The target is a BRCT domain-containing protein from Anaeramoeba flamelloides, possibly just one domain of it, and the binder is an antibody Fv.

Target sequence: MFTGQIVVLSKDLSEYKEWVKSQGAEVKIRLSKNTDYFILTVKAAEGLISRIETAKKNKTKVVVDDFIKECKETNTLADFRDFEIEIEEVEESETDSEPETTERGRTNTTEPDKSRKQTKK

Starting design: VH: QVKLQQSGAEFVKAGASVKLSCKTSGYRPVHAFVHWVKQSPGQGLEWIGEIQPHSGNTNYNQKFKGKATLTVDKSSSTAYMHLNSLTSEDSAVYYCTSIYFYRASWGQGTTVTVSS VL: DIELTQSPLSLPVSLGDQASISCTSSQSLLDSNGLLDLHWYLQKPGQSPKLLIYTASNRASGVPDRFSGSGSGTDFTLKISRVEAADLGIYFCSQRLQTPLTFGGGTKLEIK

This is the structural model for those sequences.
Amino acid sequence: MFTGQIVVLSKDLSEYKEWVKSQGAEVKIRLSKNTDYFILTVKAAEGLISRIETAKKNKTKVVVDDFIKECKETNTLADFRDFEIEIEEVEESETDSEPETTERGRTNTTEPDKSRKQTKK
Amino acid sequence: QVKLQQSGAEFVKAGASVKLSCKTSGYRPVHAFVHWVKQSPGQGLEWIGEIQPHSGNTNYNQKFKGKATLTVDKSSSTAYMHLNSLTSEDSAVYYCTSIYFYRASWGQGTTVTVSS
Amino acid sequence: DIELTQSPLSLPVSLGDQASISCTSSQSLLDSNGLLDLHWYLQKPGQSPKLLIYTASNRASGVPDRFSGSGSGTDFTLKISRVEAADLGIYFCSQRLQTPLTFGGGTKLEIK
Repeated sequence: MFTGQIVVLSKDLSEYKEWVKSQGAEVKIRLSKNTDYFILTVKAAEGLISRIETAKKNKTKVVVDDFIKECKETNTLADFRDFEIEIEEVEESETDSEPETTERGRTNTTEPDKSRKQTKK
Repeated sequence: QVKLQQSGAEFVKAGASVKLSCKTSGYRPVHAFVHWVKQSPGQGLEWIGEIQPHSGNTNYNQKFKGKATLTVDKSSSTAYMHLNSLTSEDSAVYYCTSIYFYRASWGQGTTVTVSS
Repeated sequence: DIELTQSPLSLPVSLGDQASISCTSSQSLLDSNGLLDLHWYLQKPGQSPKLLIYTASNRASGVPDRFSGSGSGTDFTLKISRVEAADLGIYFCSQRLQTPLTFGGGTKLEIK
């Protein structure tokens, strides 16, 4: 179910390494622009906010460990969006302004290069 | 953003049971646990326990084992807490809360008043 | 269980004053990531608690910068540089390092 996918696991998920490889994944130690999944516990994520933000800018699917547990228990690929880690963004100014269009770049609390969560399709 | 809406106030007699509800919206498996917290009049906050809605897994404060039972109905996105054998010491405001990453969403609280 | 002890229990202030609230843990709150698992909540009258500070020193979204937290190991402090009427209520410290989750006994910030 992970054929051709590049996967990075947090250190506390090493018990899943062989299972993920058995599903066709290439498991790497370091994040890159080619990383498809970054899978980590919530505890590990609390110490990796900057790396998570970078991975999301590179369109990596950043998901909690319950994603891999669900995949394994059901023997099917779970919808990653149910398990996707979201970093809370600083809310922009009050908004009798127009509806959100989700791009960035403004002074509207999207920092110049910052941490606006990337949209995925 | 997870939003939590709790059921209304309960006025019950000692010895009865009550089932409190906490309807979640925006909850996804990534949010993990819904927690339940007791606030007694003039006292601090006490953690009762937690339930993970997508798995049904629970953890309880030992103090509340046998008093509280946590369940979830996935089809209605609602968490429940059942309190049995009520006494005046169970009179309190009960909160459900979702604590995820560095965000906390709290329900508005449900007041339980136990009459003698 | 990890006990959290807050001081003072009541803190009367005048608007514009600096306020300081202490929380002491019965054991270290340093987690495996090197973060301090100590969080501060404010409960305004008639409301549910709201997160102010997480991991000892980080402000939650929308919290003004007049709120600051500090601490190490077992001793933690919340400071309010200029108290406003909206800051009145009960402050709780909390830990999630291990179950049961625990809270401090509360500090009531009130007008003299």

The site spans the target's helical stretch around K43, E46 and I49, a patch near V64 and D66, and the acidic run from D82 onward. Binder residues are marked VH or VL and numbered sequentially along each chain; unmarked residues are the target's. Every structure and change in binding here comes from computation, not measurement.

Q: VH P29 rests against D82 and F83, while VH Y102 lies along E46 and I49 and hydrogen-bonds to the E46 backbone. Is VH P29R/Y102R predicted to strengthen or weaken binding?

A: To weaken it greatly, so the starting sequence remains the working design. The mutant has no reliable bound structure. Losing both rings together may remove too much support, but neither mutation can be blamed individually.

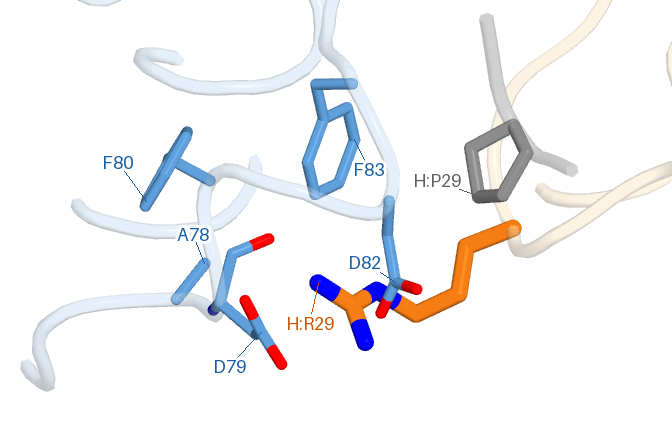
VH P29R overlaid on the earlier pose near D82 and F83, with the old side chain gray, the new one orange and target residues blue. Dashes in these pictures mark polar contacts in a single prediction; the discussion ignores those that don't recur across predictions.

Q: VL D31 forms a salt bridge with K43, and VL N33 touches G47. Would VL D31N/N33F be preferred over the working design?

A: Yes, it is predicted to bind better, and both mutations are kept. The binder shifts, VL N31 makes no lasting contact, and VL F33 settles against K11, D12, K43 and A44. A ring can cover the hydrocarbon stems of lysines, which may outweigh the lost salt bridge.

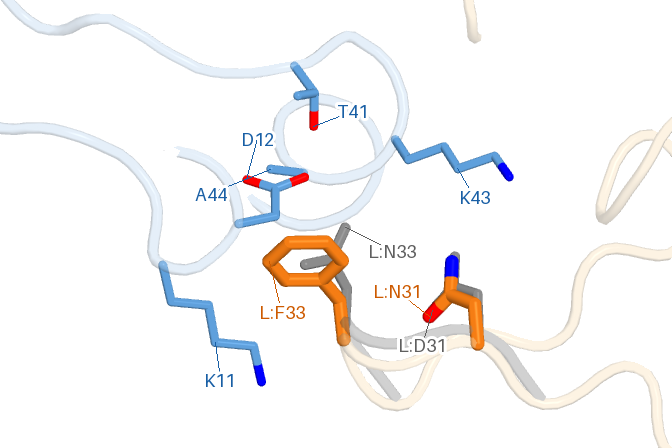
VL D31N/N33F near K11, D12, K43 and A44, with the old binder overlaid on the new pose.

Q: VH Y102 now leans on I49, VH R103 grazes E88, and VL L35 contacts E46 and G47. Which way does predicted affinity move with VH Y102F/R103P and VL L35F?

A: Sharply downward, and the mutant is dropped. No dependable pose emerges. Proline removes a backbone hydrogen-bond donor and could distort CDR-H3, or the larger ring at VL 35 could crowd the helix.

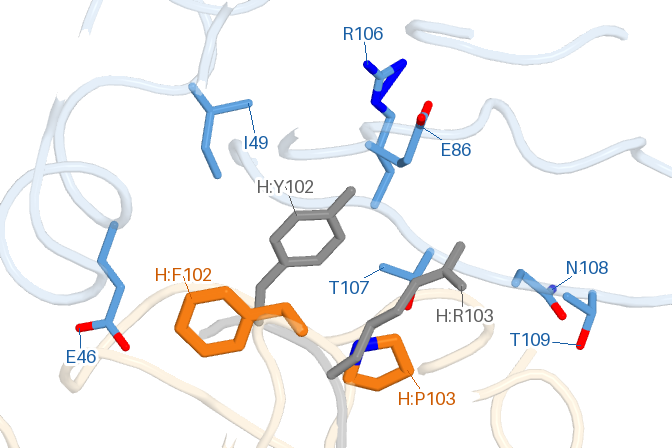
VH Y102F/R103P overlaid on the earlier pose near E46, I49 and E86.

Q: VH Y100 hydrogen-bonds to the E86 backbone, VL S32 uses its backbone to bond with K11, and VL N58 has no regular partner. Should VH Y100E with VL S32N/N58Q strengthen or weaken binding?

A: The prediction is much weaker binding, so the working design stands. The complex cannot be modelled with confidence. One suspect is the glutamate, which would bring negative charge close to E84 and E86.

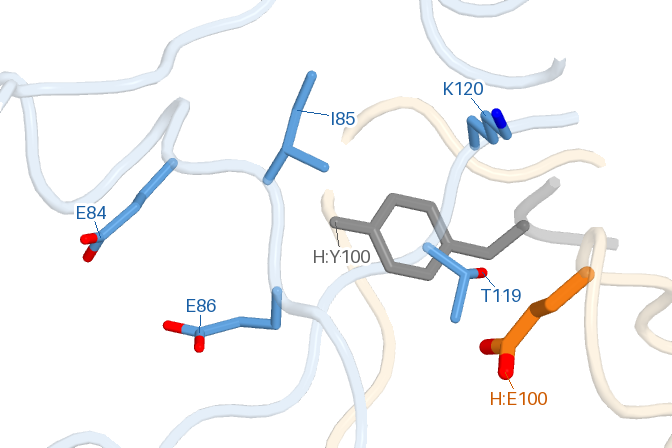
VH Y100E beside E84, I85 and E86.

Q: Alongside the VL S32 bond to K11, VL F33 covers K11, D12, K43 and A44, and VL D37 brushes K43. Would VL S32P/F33Y/D37Y be preferred?

A: No, the working design is predicted to bind far better. The mutant's placement is uncertain. A proline and added bulk may reshape CDR-L1, though no contacts are available to confirm this.

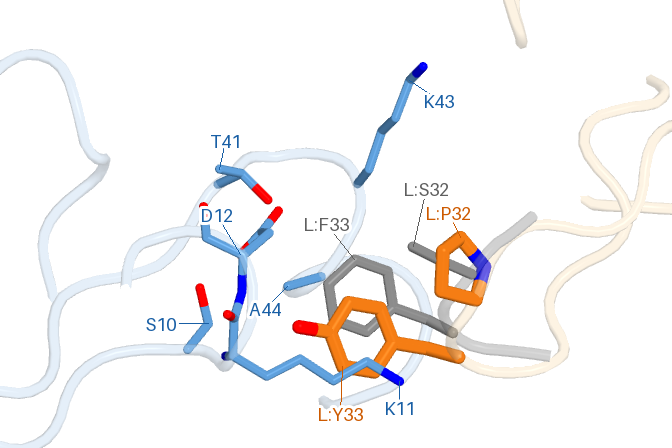
VL S32P/F33Y overlaid on the earlier pose near K11, D12, K43 and A44.

Q: VH F101 sits among V42, E46, I49, I85 and I87, VH Y102 meets I49, and VL L35 meets E46 and G47. Where does computed affinity go with VH F101I/Y102R and VL L35V?

A: Upward, and this becomes the working design. In an adjusted pose, VH I101 touches V42, E46 and I87, and VL V35 retains E46. VH R102 stretches along I87 and V90 and hydrogen-bonds to the E88 backbone. VL R66 gains a salt bridge with D96, while VH R28 and VH V30 let go of E84. Arginine plausibly suits this spot, with a stem for the nonpolar residues and a positive tip for the acidic surroundings. VH Y102R also appeared in the first mutant, so its partners evidently matter.

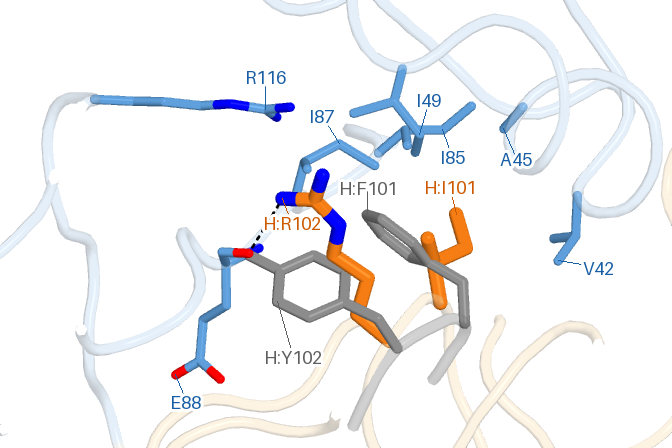
VH F101I/Y102R near V42, I49, I87 and E88, with the old binder overlaid on the new pose.

Q: VH P29 and VL T99 now lack consistent contacts, and VH V30 only skims D82. Is VH P29R/V30T with VL T99L predicted to strengthen or weaken binding?

A: Neither; predicted binding stays about the same, and the mutant is not kept. It adopts a different pose, with VH T30 against V64, F83 and E84, and VL L99 against S115 and R116. VH R29 only brushes E84, E86 and E89, so its charge may be contributing little.

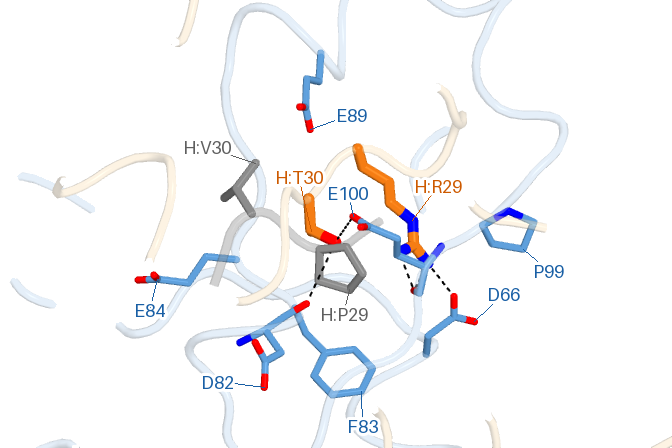
VH P29R/V30T near D82, F83, E84 and E89, with the old binder overlaid on the new pose.

Q: VH Y100 still bonds to the E86 backbone, and the VL S32 backbone to K11. Would VH Y100D with VL S32Q be preferred?

A: No, the working design is expected to bind better and stays. VH D100 loses hold of the target. VL Q32 keeps the K11 bond and adds some packing there, and as the binder shifts, VL D37 and VL R96 pick up K43. These gains apparently cannot offset placing a short, negative side chain beside an acidic loop.

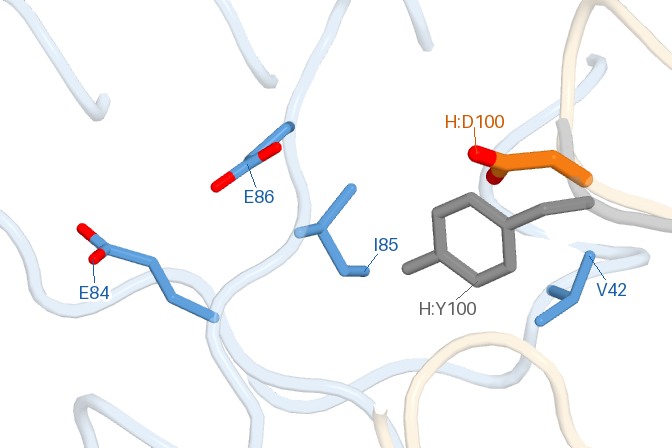
VH Y100D near V42, E84, I85 and E86.

Q: VH Y27 grazes K121, VH Y100 holds the E86 backbone, and the VL L97 backbone bonds to K43. Which way does modelled affinity move with VH Y27E/Y100N and VL L97E?

A: Downward, so none is kept. VL E97 adds a salt bridge to K43, but VH E27 has no stable partner, VH N100 scarcely reaches E86, and VH I101 slips off V42. Asparagine is neutral, which suggests that tyrosine's size and reach matter as well as avoiding negative charge, although VH 100 is never changed alone.

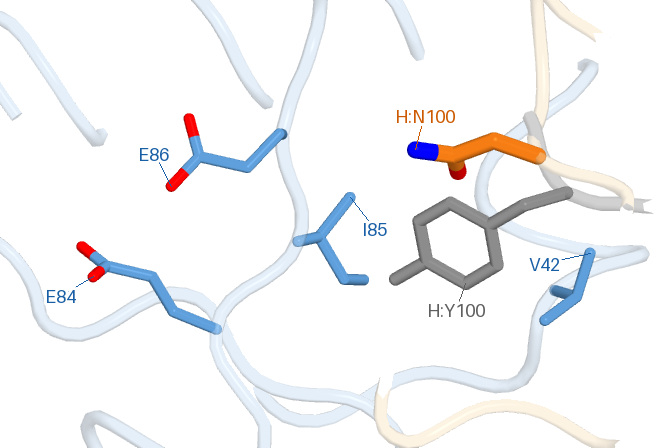
VH Y100N near V42, E84, I85 and E86.

Q: VH P29 has no firm contact, VH Q52 hydrogen-bonds to D66, and VH R103 lies against E88 in a salt bridge. Is VH P29R/Q52H/R103S predicted to strengthen or weaken binding?

A: To strengthen it, and all three are carried forward. After a shift, VH R29 forms salt bridges with D66 and E70 and rests on D82 and F83. VH H52 only brushes D66, while VH S103 hydrogen-bonds to E88 through both backbone and side chain. VH R28 regains the E84 backbone and VH H54 bonds to E70, though VH I101 leaves V42 and I87 and the VL R66 bridge breaks. Unlike in the earlier P29R mutants, the arginine clearly pairs with acidic partners, perhaps helped by the accompanying mutations.

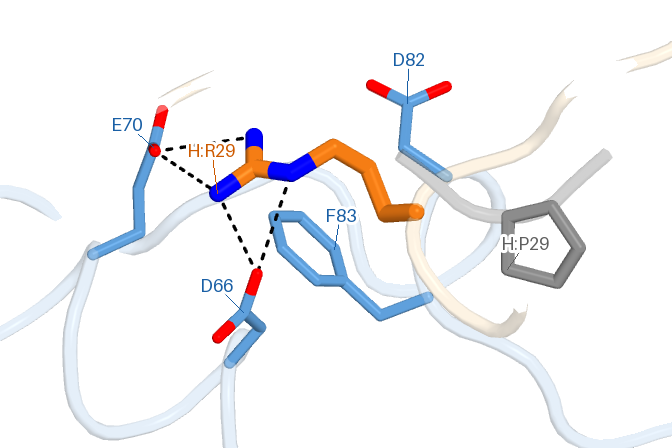
VH P29R near D66, E70, D82 and F83, with the old binder overlaid on the new pose.

Q: VH R28 bonds to the E84 backbone and pairs with E86, VH I101 contacts A45 and E46, and VL R59 skims V90. Would VH R28Y/I101F with VL R59K be preferred?

A: No, the working design is predicted to bind far better and is retained. The mutant finds no trustworthy pose. Losing the arginine's grip on the acidic loop is a plausible cause. Phenylalanine fitted at VH 101 earlier, but it may not suit the remodelled CDR-H3.

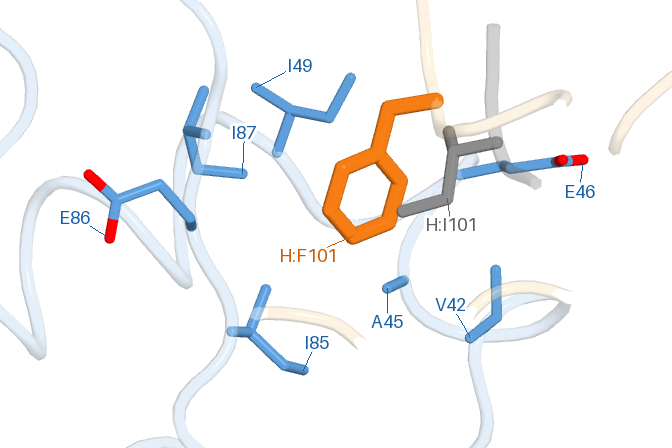
VH I101F among V42, A45, E46, I49 and I87.

Q: VH V30 nestles against V64, F83 and I85, while VH P53 and VL S57 make no persistent contact. Where does predicted affinity go with VH V30T/P53L and VL S57M?

A: Upward, making this the working design. VH T30, similar in shape to valine, keeps V64 and I85, and neither VH L53 nor VL M57 engages the target. With the binder repositioned, VH I101 reaches I49 and VL P64 meets D96, while VH H54 loses E70. The contacts do not clearly explain the gain, which may be indirect.

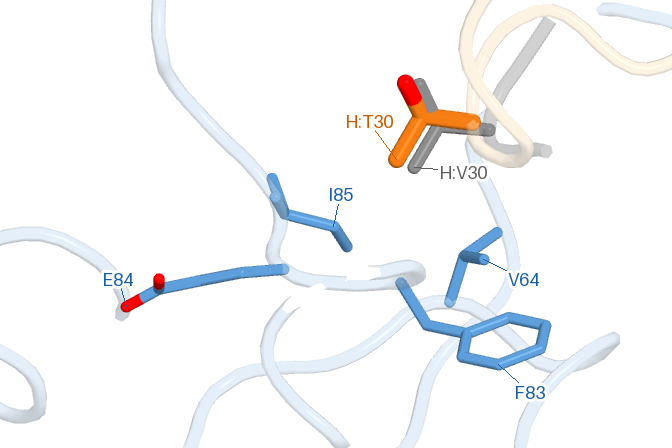
VH V30T near V64, F83, E84 and I85.

Q: VH R102 runs along I49, I87, E88 and V90 and hydrogen-bonds with E88. The backbones of VL S32 and VL L97 bond to K11 and K43, respectively. Should VH R102S with VL S32K/L97F strengthen or weaken binding?

A: It is predicted to weaken it and is set aside. VL K32 keeps its bond, but VL F97 loses K43 and VH S102 hardly reaches E88. VH Y100 and VH S103 also loosen their hold on E88. Serine is probably too short to replace the arginine's broad contact.

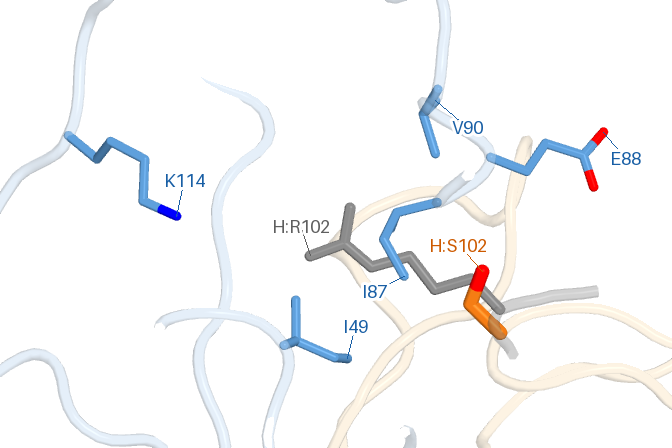
VH R102S near I49, I87, E88 and V90.

Q: VH S103 hydrogen-bonds to E88 through its backbone and hydroxyl, and VL L36 has no stable contact. Would VH S103I with VL L36Y be preferred?

A: No, modelled binding is better for the working design, which stays. VL Y36 finds no partner, and VH I103 lies against E88 without bonding to it. Neighbouring VH R102 also loses part of its grip there. The likely cost is replacing hydrogen bonds with nonpolar bulk beside a charged residue.

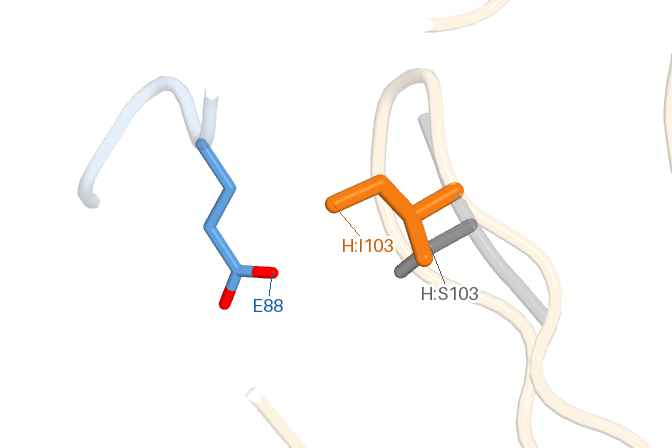
VH S103I beside E88.

Q: VH I99 has no regular partner, VL R59 grazes V90, and VL R96 forms a salt bridge with E46. Which way does computed affinity move with VH I99Q and VL R59N/R96Q?

A: Downward, and the mutant is dropped. VH Q99 only brushes E46, VL N59 loses touch, and VL Q96 bonds to K43 through its backbone. VH I101 also slips off E46. Giving up the salt bridge and removing positive charge opposite an acidic surface probably both hurt.

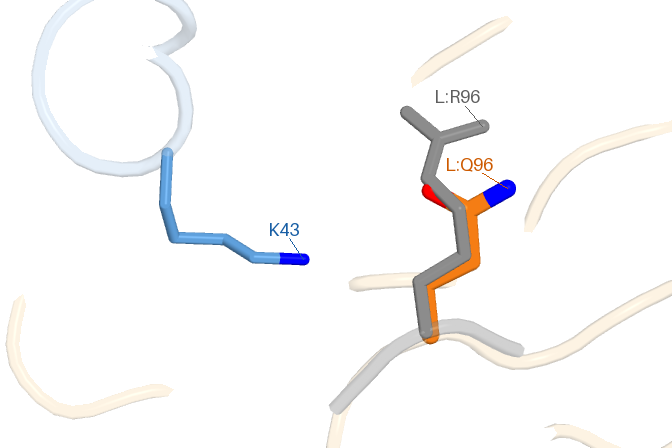
VL R96Q near K43, with the old binder overlaid on the new pose.

The best design overall carries VH P29R/V30T/Q52H/P53L/F101I/Y102R/R103S and VL D31N/N33F/L35V/S57M. It is predicted to bind far better than the start, with a confidently modelled interface.

Final design: VH: QVKLQQSGAEFVKAGASVKLSCKTSGYRRTHAFVHWVKQSPGQGLEWIGEIHLHSGNTNYNQKFKGKATLTVDKSSSTAYMHLNSLTSEDSAVYYCTSIYIRSASWGQGTTVTVSS VL: DIELTQSPLSLPVSLGDQASISCTSSQSLLNSFGVLDLHWYLQKPGQSPKLLIYTAMNRASGVPDRFSGSGSGTDFTLKISRVEAADLGIYFCSQRLQTPLTFGGGTKLEIK

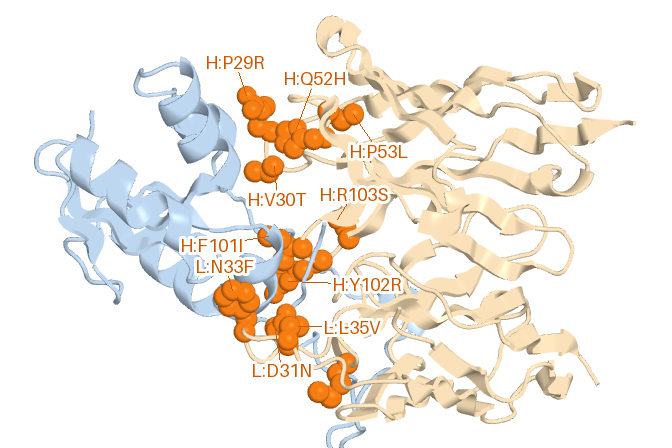
The whole final complex, with the target pale blue, the binder pale orange and side chains that differ from the start as orange spheres.

Because mutations come in groups, the preferences at single positions are inferences. The predictions favor arginines that reach specific partners: VH R29 at D66 and E70, VL R96 at E46, and VH R28 and VH R102 at the backbones of E84 and E88. They favor tyrosine at VH 100 for the E86 backbone, a small hydrogen-bonding residue at VH 103 for E88, and a polar one at VH 52 for D66. Nonpolar patches suit compact branched side chains, with VH T30 at V64 and I85 and VH I101 at A45, I49 and I87. An aromatic ring at VL 33 covers K11 and A44, supported by backbone bonds from VL S32 to K11 and VL L97 to K43.

The predictions argue against acidic or short residues at VH 100, stripping out the engaged arginines, nonpolar bulk at VH 103 and, less certainly, new prolines in the contacting parts of CDR-H3 and CDR-L1.